# Interface Chemistry of a Minibinder Against a BadM/Rrf2 Family Regulator

The starting design is a 66-residue minibinder that lays two helices against a BadM/Rrf2 family transcriptional regulator from Methylophilus. All structures and binding outcomes described here are computed predictions, not measurements.

Target sequence: MQLTRFSDLGLRLLMYLAVNEREAPPVTVAEVAQQFNIARNHLVKVSATLTKYGYIQSIRGRTGGIVLARAPDQIRIGDVVRLLEGSEQLIDCDALHCVLNPACGLKAALHHSLMVFYETLNTYTLTDVLKGKSTGSIQQIQRNYIRLAG

Starting design: GEEAEELMDELADYYVEAEESDGEAQDVIDEILIKAIDANDNPEEFDNPEALEDALDEYERYLASR

A model of the two together, with the target as the first chain:
């Protein structure tokens, strides 16, 4: 089982914002897309989704850019992944036209397992997953971006 | 749907431009994007056509205000 590209990019975007130390210039979706070699269109959609659910906000005023809308220790990884995956089911019985639809046992077992997966992820905050070398690596990328842009 | 995805693709170019120079435009584009995402993410709900129509109306107003 793999997380979708959408969820992977959402988590990376949040990590990038969480470790940012600079106030100017603001971080933009264009910057993050460039630094991770991501299609800008795709990351814009990810960013808008995270904005909808209150994880990211635009910088108010004449300049644009994005910042976290919540502190990293208040962002639960399971809540973010569940949001970005968008599905509560591993099997879509309606789309499959499943003749075993009354076989609720398999569907129930898979649903329960998915809930445990999200509950386990929710024992981690964004702060927790940034421990170790990830913070330093991302901050180096950010410093390089500023040197080259500036 | 397909129409919502096309709208989001068109808005993405405007979003990137707005991020660099016009935070108010960025906010407007975010609102339109969110409506388009709602139209795309709820295919089994009958309010999808209403959400897409609202997103398109707001996009037309944005274009008119440029």
């Amino acid at each position: 089982m793999q997380l979708t590209r959408f969820s992977d990019l959402g988590l990376r975007l949040l990590m990038y914002l969480a470790v940012n130390e600079r106030e100017a210039p603001p971080v933009t979706v264009a910057e993050v897309a460039q630094q991770f070699n991501i299609a800008r269109n795709h990351l814009v959609k990810v960013s808008a989704t995270l904005t909808k659910y209150g994880y990211i906000q635009s910088i108010r005023g004449r300049t644009g850019g994005i910042v976290l809308a919540r502190a990293p220790d208040q962002i639960r990884i399971g809540d973010v992944v569940r949001l970005l995956e968008g599905s509560e089911q591993l099997i879509d019985c309606d789309a499959l036209h499943c003749v075993l639809n009354p076989a609720c046992g398999l569907k129930a077992a898979l649903h329960h397992s998915l809930m445990v997966f999200y509950e386990t992820l929710n024992t981690y905050t964004l702060t927790d997953v940034l421990k170790g070398k990830s913070t330093g690596s991302i901050q180096q990328i950010q410093r390089n971006y500023i040197r080259l842009a500036g | 749907g397909e129409e919502a995805e096309e709208l989001m693709d068109e808005l993405a170019d405007y979003y990137v431009e707005a991020e660099e120079s016009d935070g108010e435009a960025q906010d407007v584009i975010d609102e339109i994007l969110i409506k388009a995402i709602d139209a795309n993410d709820n295919p089994e709900e009958f309010d999808n056509p209403e959400a897409l129509e609202d997103a398109l109306d707001e996009y037309e107003r944005y274009l008119a205000s440029r």

Helix 1 of the binder runs from salt bridges with target Lys45, across target Val44 and Val29, to a set of hydrogen bonds with the target backbone. Helix 2 reaches from the strand bearing target Ser58 to the helix bearing target Ala48 and Lys52. Each variant is made from, and compared with, the working design, meaning the best design so far.

## Helix 1 against the target's valines

The first substitution is Ala12Leu, at a helix 1 position whose methyl group rests against target Asn41 and Val44. The predicted affinity conferred by Ala12Leu trails that of the working design by a wide margin. No reliable bound arrangement emerges, probably because the helices approach too closely here to admit a leucine.

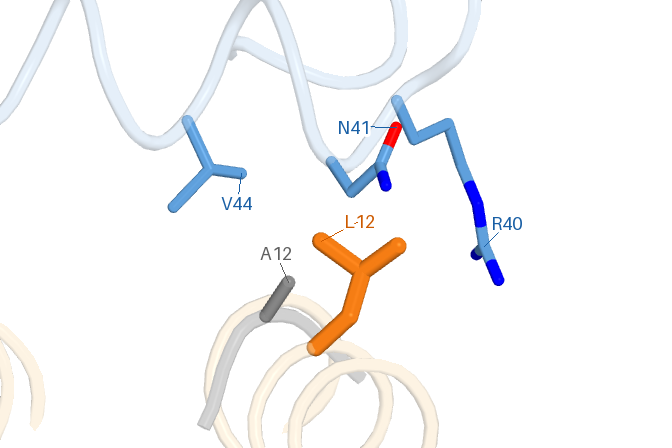
Ala12Leu, with the old side chain in gray, the new one in orange, and target Arg40, Asn41 and Val44 in blue. Dashes in these pictures mark polar contacts in a single prediction; the text counts only contacts that most of the models share.

Tyr15Phe removes the hydroxyl from a ring that lies on target Val29 and Val44. With Tyr15Phe, the modelled binder may well hold the target far less avidly. Its placement becomes uncertain. Packing alone does not explain this, since the ring remains, so the hydroxyl may have a polar role.

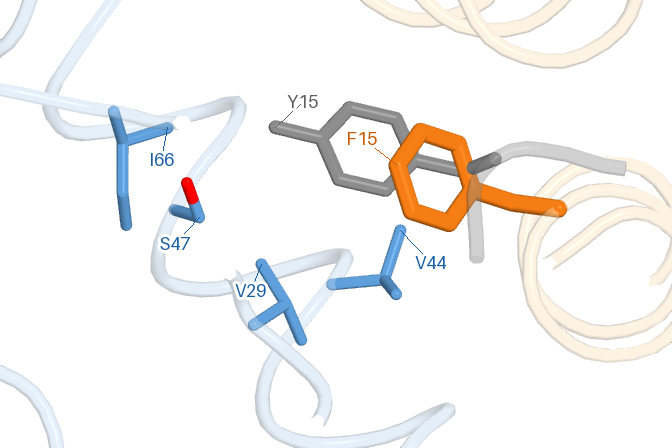
Tyr15Phe beside target Val29, Val44, Ser47 and Ile66.

Glu19Tyr replaces a residue that leans on target Thr28 and Val29, hydrogen-bonds to the backbone of target Val29 and Ala30, and pairs its own backbone with that of target Gly64. For this variant, computed affinity falls steeply. No dependable complex forms, and a bulky phenol is presumably a poor substitute for a carboxylate that can accept bonds from neighbouring amides.

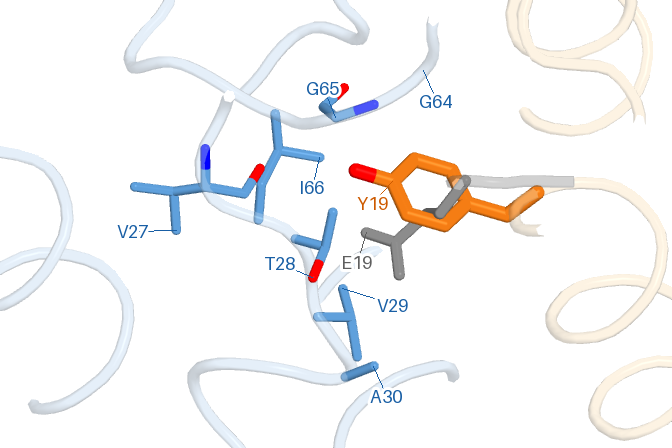
Glu19Tyr, laid onto the earlier design's pose, with target Thr28, Val29, Ala30 and Gly64.

## The target's strand, loop and helical face

In helix 2, Gln26Ala shortens a side chain that lies against target Ser58 and hydrogen-bonds to the backbone of target Gly65. There is reason to expect that Gln26Ala makes binding weaker. The alanine keeps no lasting contact and the binder shifts. Its Asp27 trades a hydrogen bond to target Ser58 for contact with target Arg60, its Asp13 bonds to target Asn41, and its Glu20 meets target Ala30. These gains apparently cannot replace the glutamine's anchorage.

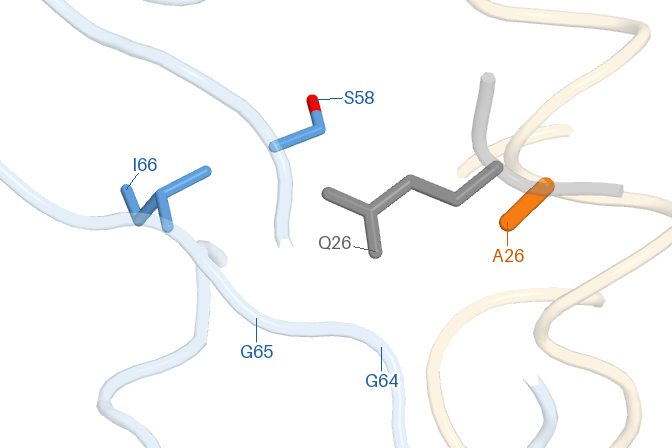
Gln26Ala beside target Ser58, Gly64, Gly65 and Ile66.

Asp13Asn and Glu20Pro come together in helix 1, where Asp13 only grazes target Asn41 and Glu20 has no consistent partner. Swap in both and the design ends up a much weaker predicted binder, with no well-defined position on the target. Proline may disrupt the helix next to binder Glu19, although the lost charge at position 13 could also contribute.

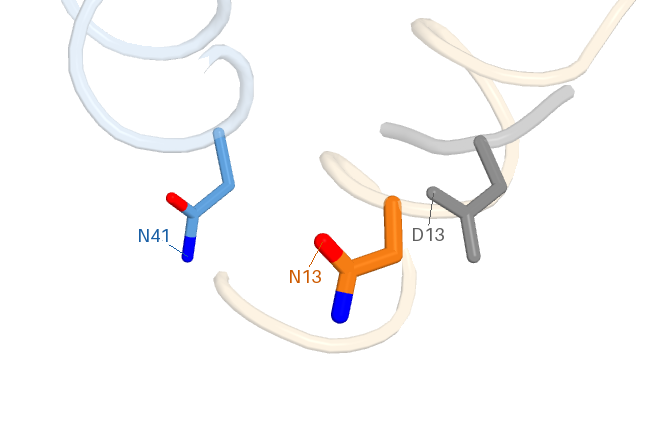
Asp13Asn beside target Asn41.

The next variant combines Ala18Met, at a position just brushing target Gly64, with Ile34Val, which trims a side chain resting on target Lys52. Scoring the pair suggests far poorer predicted binding. The complex is too uncertain to inspect. Methionine might crowd the target loop, or valine might give up useful packing, and this variant cannot separate the two.

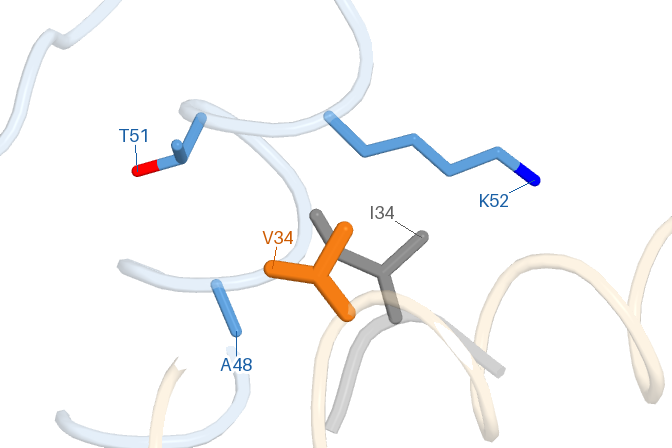
Ile34Val beside target Ala48, Thr51 and Lys52.

Asp30Phe and Leu33Arg alter the middle of helix 2. Asp30 lightly contacts target Ala48, Thr51 and Ser58, while Leu33 covers target Ala48. The computed affinity conferred by the pair lies far below that of the working design. No convincing fit is found, plausibly because a large ring and a long cation are hard to accommodate around a small nonpolar patch.

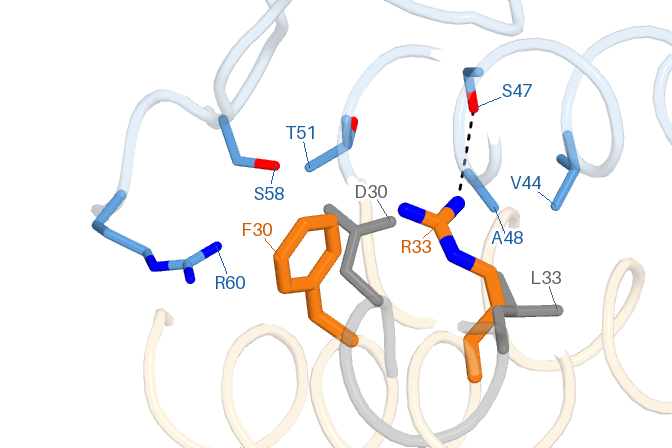
Leu33Arg and Asp30Phe with target Val44, Ala48, Thr51 and Ser58.

Glu19Gln neutralises the carboxylate bonded to the backbone of target Val29 and Ala30, and Asp22Ile changes a binder loop residue that skims target Arg62. With both, the binder is predicted to grip the target much less avidly, and it cannot be placed reliably. An amide may accept those hydrogen bonds less well, though the isoleucine's share of the loss is unknown.

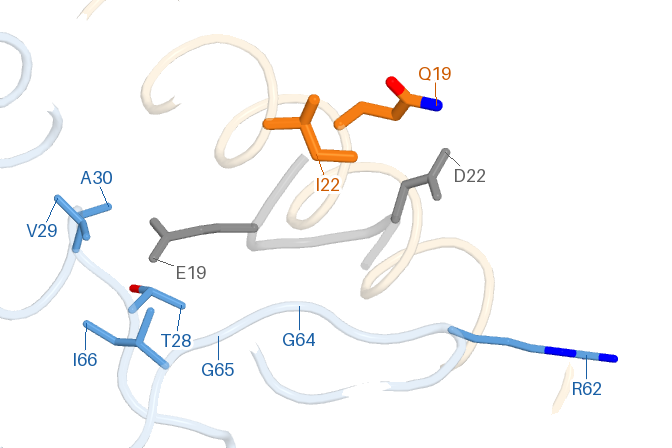
Glu19Gln and Asp22Ile, laid onto the earlier design's pose, with target Val29, Ala30, Arg62 and Gly64.

Ala12Lys puts a long, charged side chain in place of the methyl facing target Asn41 and Val44. For this variant, modelled affinity drops sharply. As with leucine, no trustworthy complex results. Two chemically different replacements fare alike, which points to size as the likely constraint.

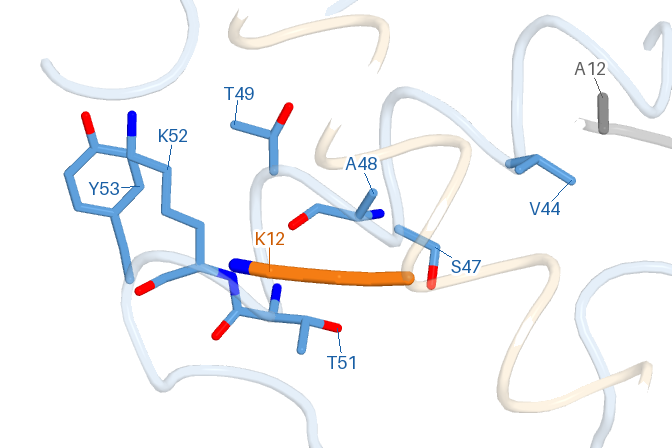
Ala12Lys, laid onto the earlier design's pose, with target Val44, Ser47, Ala48 and Lys52.

## The helix ends and adjoining loops

Near the start of helix 2, Glu24Ser shortens a residue in marginal contact with target Gly61. Glu24Ser can be expected to make binding stronger. The serine has no steady partner, while distant binder Asp9 gains a hydrogen bond to target Asn41. Local contacts do not explain the gain, which may reflect a subtle change in seating. Glu24Ser is carried into the working design.

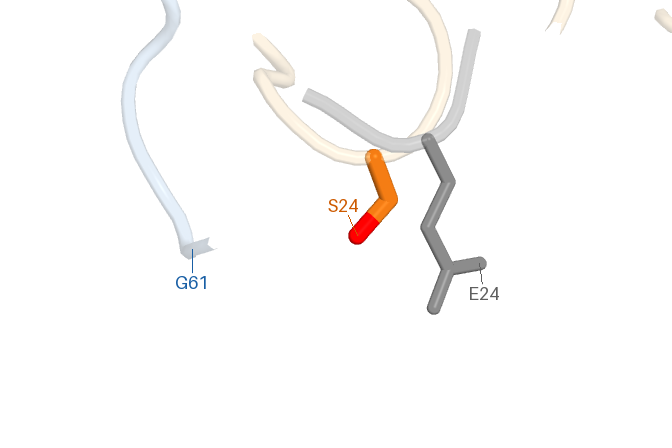
Glu24Ser beside target Gly61.

On this background, Glu19Tyr again removes the carboxylate that engages the backbone of target Val29 and Ala30. Swap in the tyrosine and the result is a far weaker binder in the prediction. Its position is once more unresolved, suggesting that Ser24 does not relieve the dependence on these hydrogen bonds.

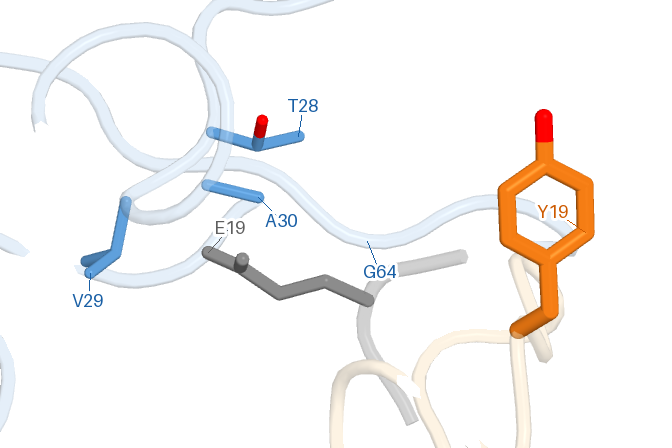
Glu19Tyr, laid onto the earlier design's pose, near target Thr28, Val29, Ala30 and Gly64.

Pro43Val changes a binder loop residue that only just reaches target Phe6 and Thr49. Scoring Pro43Val suggests essentially unchanged predicted binding. Valine settles against target Phe6, but this peripheral contact seems to add little, or to be offset by the loss of proline's rigidity. The working design keeps Pro43.

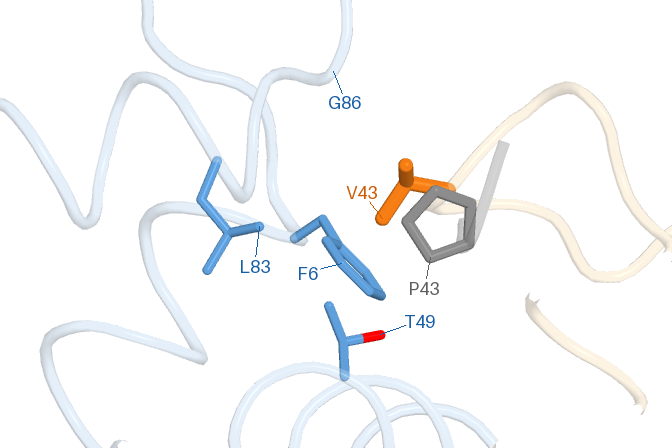
Pro43Val with target Phe6, Thr49, Leu83 and Gly86.

Gly23Pro is paired with Leu33Met. Gly23, at the head of helix 2, grazes target Gly61, Thr63 and Gly64, and Leu33 rests on target Ala48. The predicted affinity conferred by the pair falls far short of the working design's, and no clear binding mode remains. Proline adds bulk and removes an amide hydrogen close to the target loop, a plausible cause, though methionine may also pack less well.

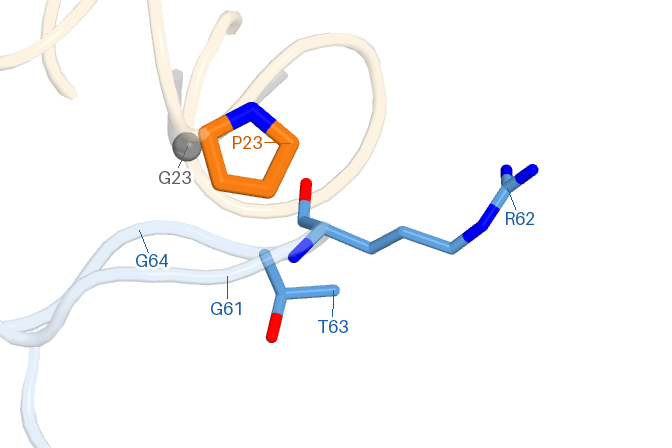
Gly23Pro, laid onto the earlier design's pose, with target Gly61, Arg62, Thr63 and Gly64.

## Polar contacts along both helices

Asp30Ala and Asp38Glu change two helix 2 residues, of which the first hydrogen-bonds to target Ser58 and the second forms a salt bridge with target Lys52. With both, the modelled binder may well bind far less avidly. Glu38 preserves the salt bridge and binder Tyr15 gains a hydrogen bond to target Ser47, but Ala30 merely brushes target Ala48. The lost bond to the strand is the likelier cause, although neither substitution is tested alone.

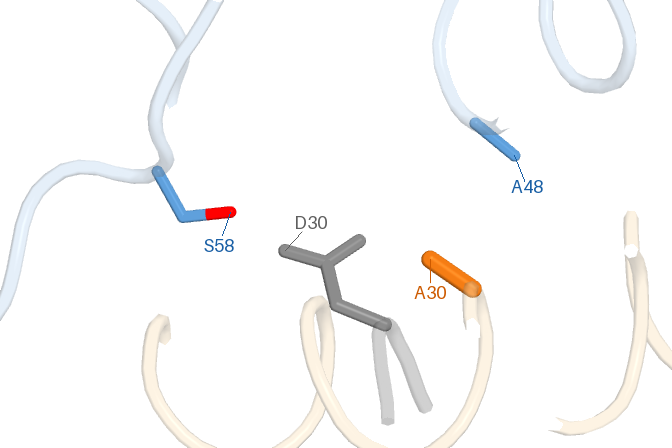
Asp30Ala beside target Ala48 and Ser58.

Tyr15Ser keeps a hydroxyl on helix 1 while removing the ring that covers target Val29 and Val44. For this variant, predicted affinity falls far below that of the working design, and the binder finds no assured seat. Taken with Tyr15Phe, this suggests that the position needs both parts of tyrosine: a ring to lie on the valines and a hydroxyl held far enough out to reach a partner, perhaps target Ser47.

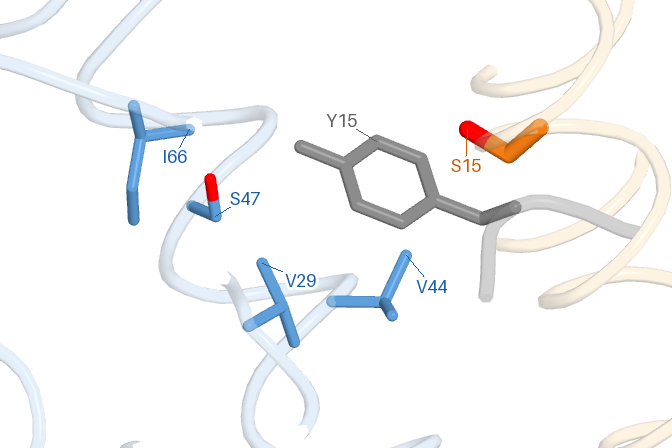
Tyr15Ser beside target Val29, Val44, Ser47 and Ile66.

Glu5Asp and Met8Ala shorten two helix 1 residues, the first salt-bridged to target Lys45 and the second lying across target Val44 and Lys45. There is reason to expect that the pair weakens binding. Asp5 now scarcely reaches target Asn41, and Ala8 rests on that same residue. Binder Ala12 exchanges target Val44 for target Arg40, and binder Asp27 loses its salt bridge with target Arg60. The shorter pair probably lacks the reach to hold this end of the helix in place.

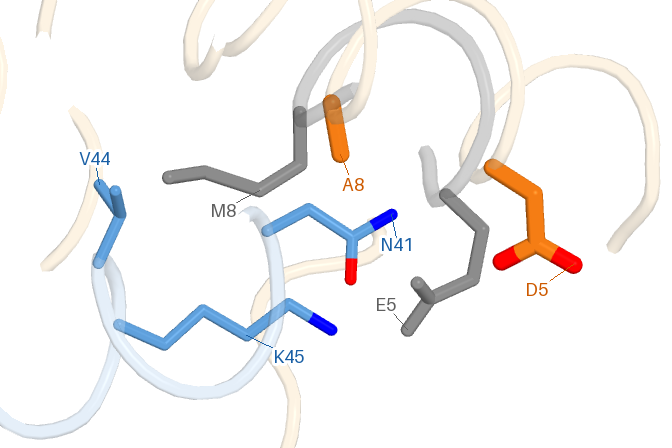
Met8Ala and Glu5Asp with target Asn41, Val44 and Lys45.

Glu10Arg reverses the charge of a helix 1 residue with no lasting target contact, while Asp27Gln neutralises the helix 2 residue salt-bridged to target Arg60. Swap in both and the design ends up a stronger predicted binder. Arg10 likewise has no regular partner on the target, and Gln27 lies against target Arg60 without the ion pair. These contacts do not readily account for the gain. Glutamine generally suits a helix better than aspartate, and both changes may ease repulsion within a very acidic binder, but neither can be credited alone. Both join Ser24 in the working design.

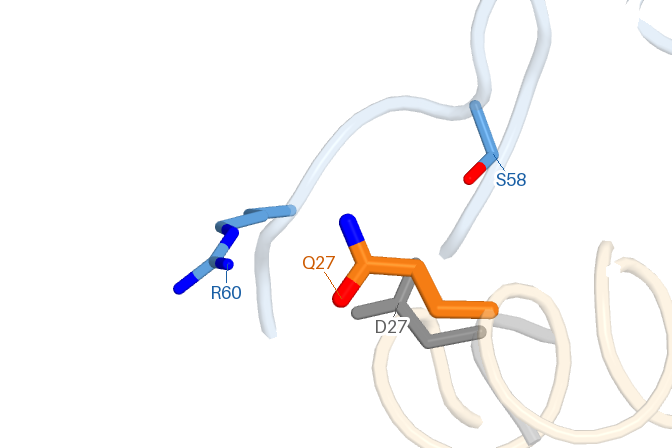
Asp27Gln beside target Ser58 and Arg60.

With Gln27 now its neighbour, Gln26Ala again removes the side chain that rests on target Ser58 and bonds to the backbone of target Gly65. Scoring the variant suggests poorer predicted binding. The alanine retains only a glancing contact with target Ser58. A loss on two backgrounds supports the inference that this position needs the reach and hydrogen bonding of glutamine.

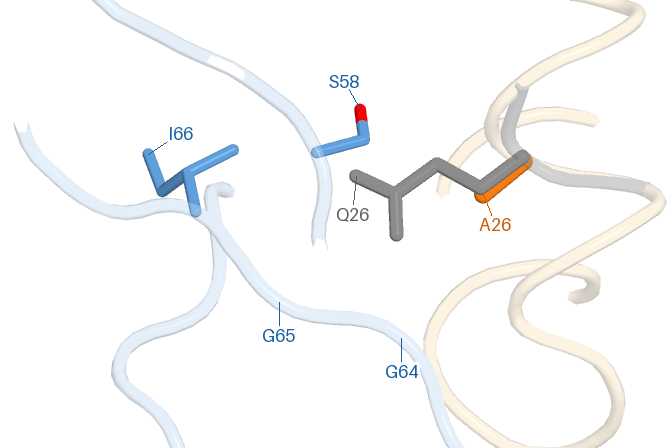
Gln26Ala with target Ser58, Gly64, Gly65 and Ile66.

Ser24Asp and Ile34Val both lie in helix 2, where Ser24 skims target Gly61 and Ile34 sits against target Thr51 and Lys52. The computed affinity conferred by the pair roughly equals that of the working design. Asp24 forms a salt bridge with target Arg60, while Val34 stays on target Lys52 and gives up target Thr51. The gain and loss may cancel, or each may be small, and neither substitution is kept. That valine is tolerated here hints that methionine is the larger problem in the Ala18Met and Ile34Val variant, although the backgrounds differ.

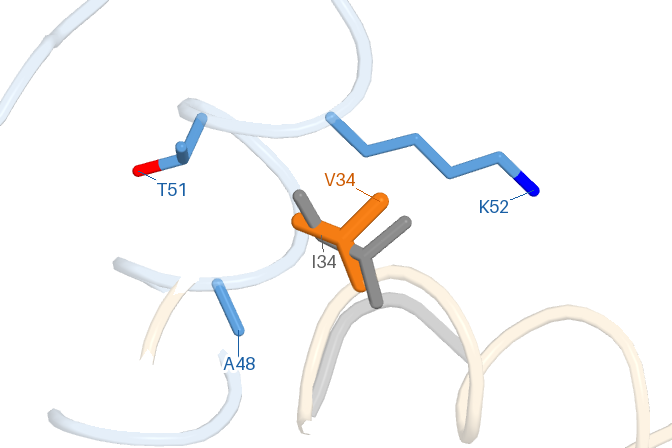
Ile34Val with target Ala48, Thr51 and Lys52.

## The interface as a whole

The best design overall carries Glu10Arg, Glu24Ser and Asp27Gln. It is predicted to bind far better than the starting design, and its interface is modelled with confidence.

Final design: GEEAEELMDRLADYYVEAEESDGSAQQVIDEILIKAIDANDNPEEFDNPEALEDALDEYERYLASR

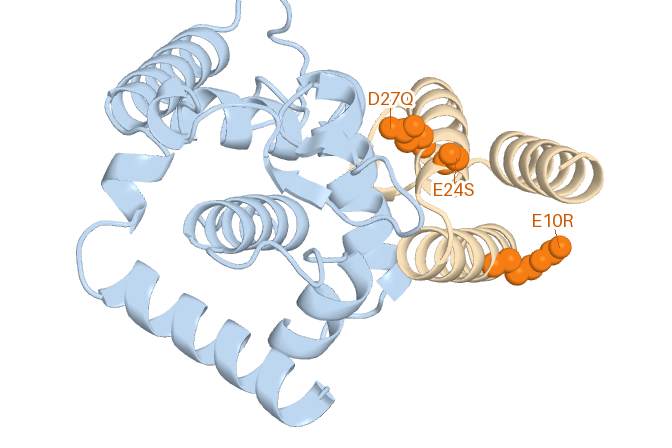
The whole final complex, with the target in pale blue, the binder in pale orange, and the side chains that differ from the start as orange spheres.

On helix 1, the predictions favour a small residue at position 12, against target Asn41 and Val44, and tyrosine at 15, which covers the target's valines and bonds to target Ser47. They also favour glutamate at 19, to engage the backbone of target Val29 and Ala30. Around this core, binder Met8 spans target Asn41, Val44 and Lys45, while binder Asp9 and Asp13 pair with target Asn41 and Arg40, respectively.

On helix 2, they favour glutamine at 26 for the backbone of target Gly65. Paired substitutions point less firmly to glycine at 23 beside the target loop, a hydrogen-bonding residue at 30 for target Ser58, and leucine at 33 over target Ala48. Binder Ile34 and Ile37 extend the packing along that target helix, and binder Asp38 meets target Lys52.

The changes to avoid are added bulk at position 12, loss of the ring or hydroxyl at 15, removal of the polar groups at 19 and 26, and probably proline at 20 or 23. The predictions instead favour keeping this core intact and varying its margins, where both improving variants remove negative charge.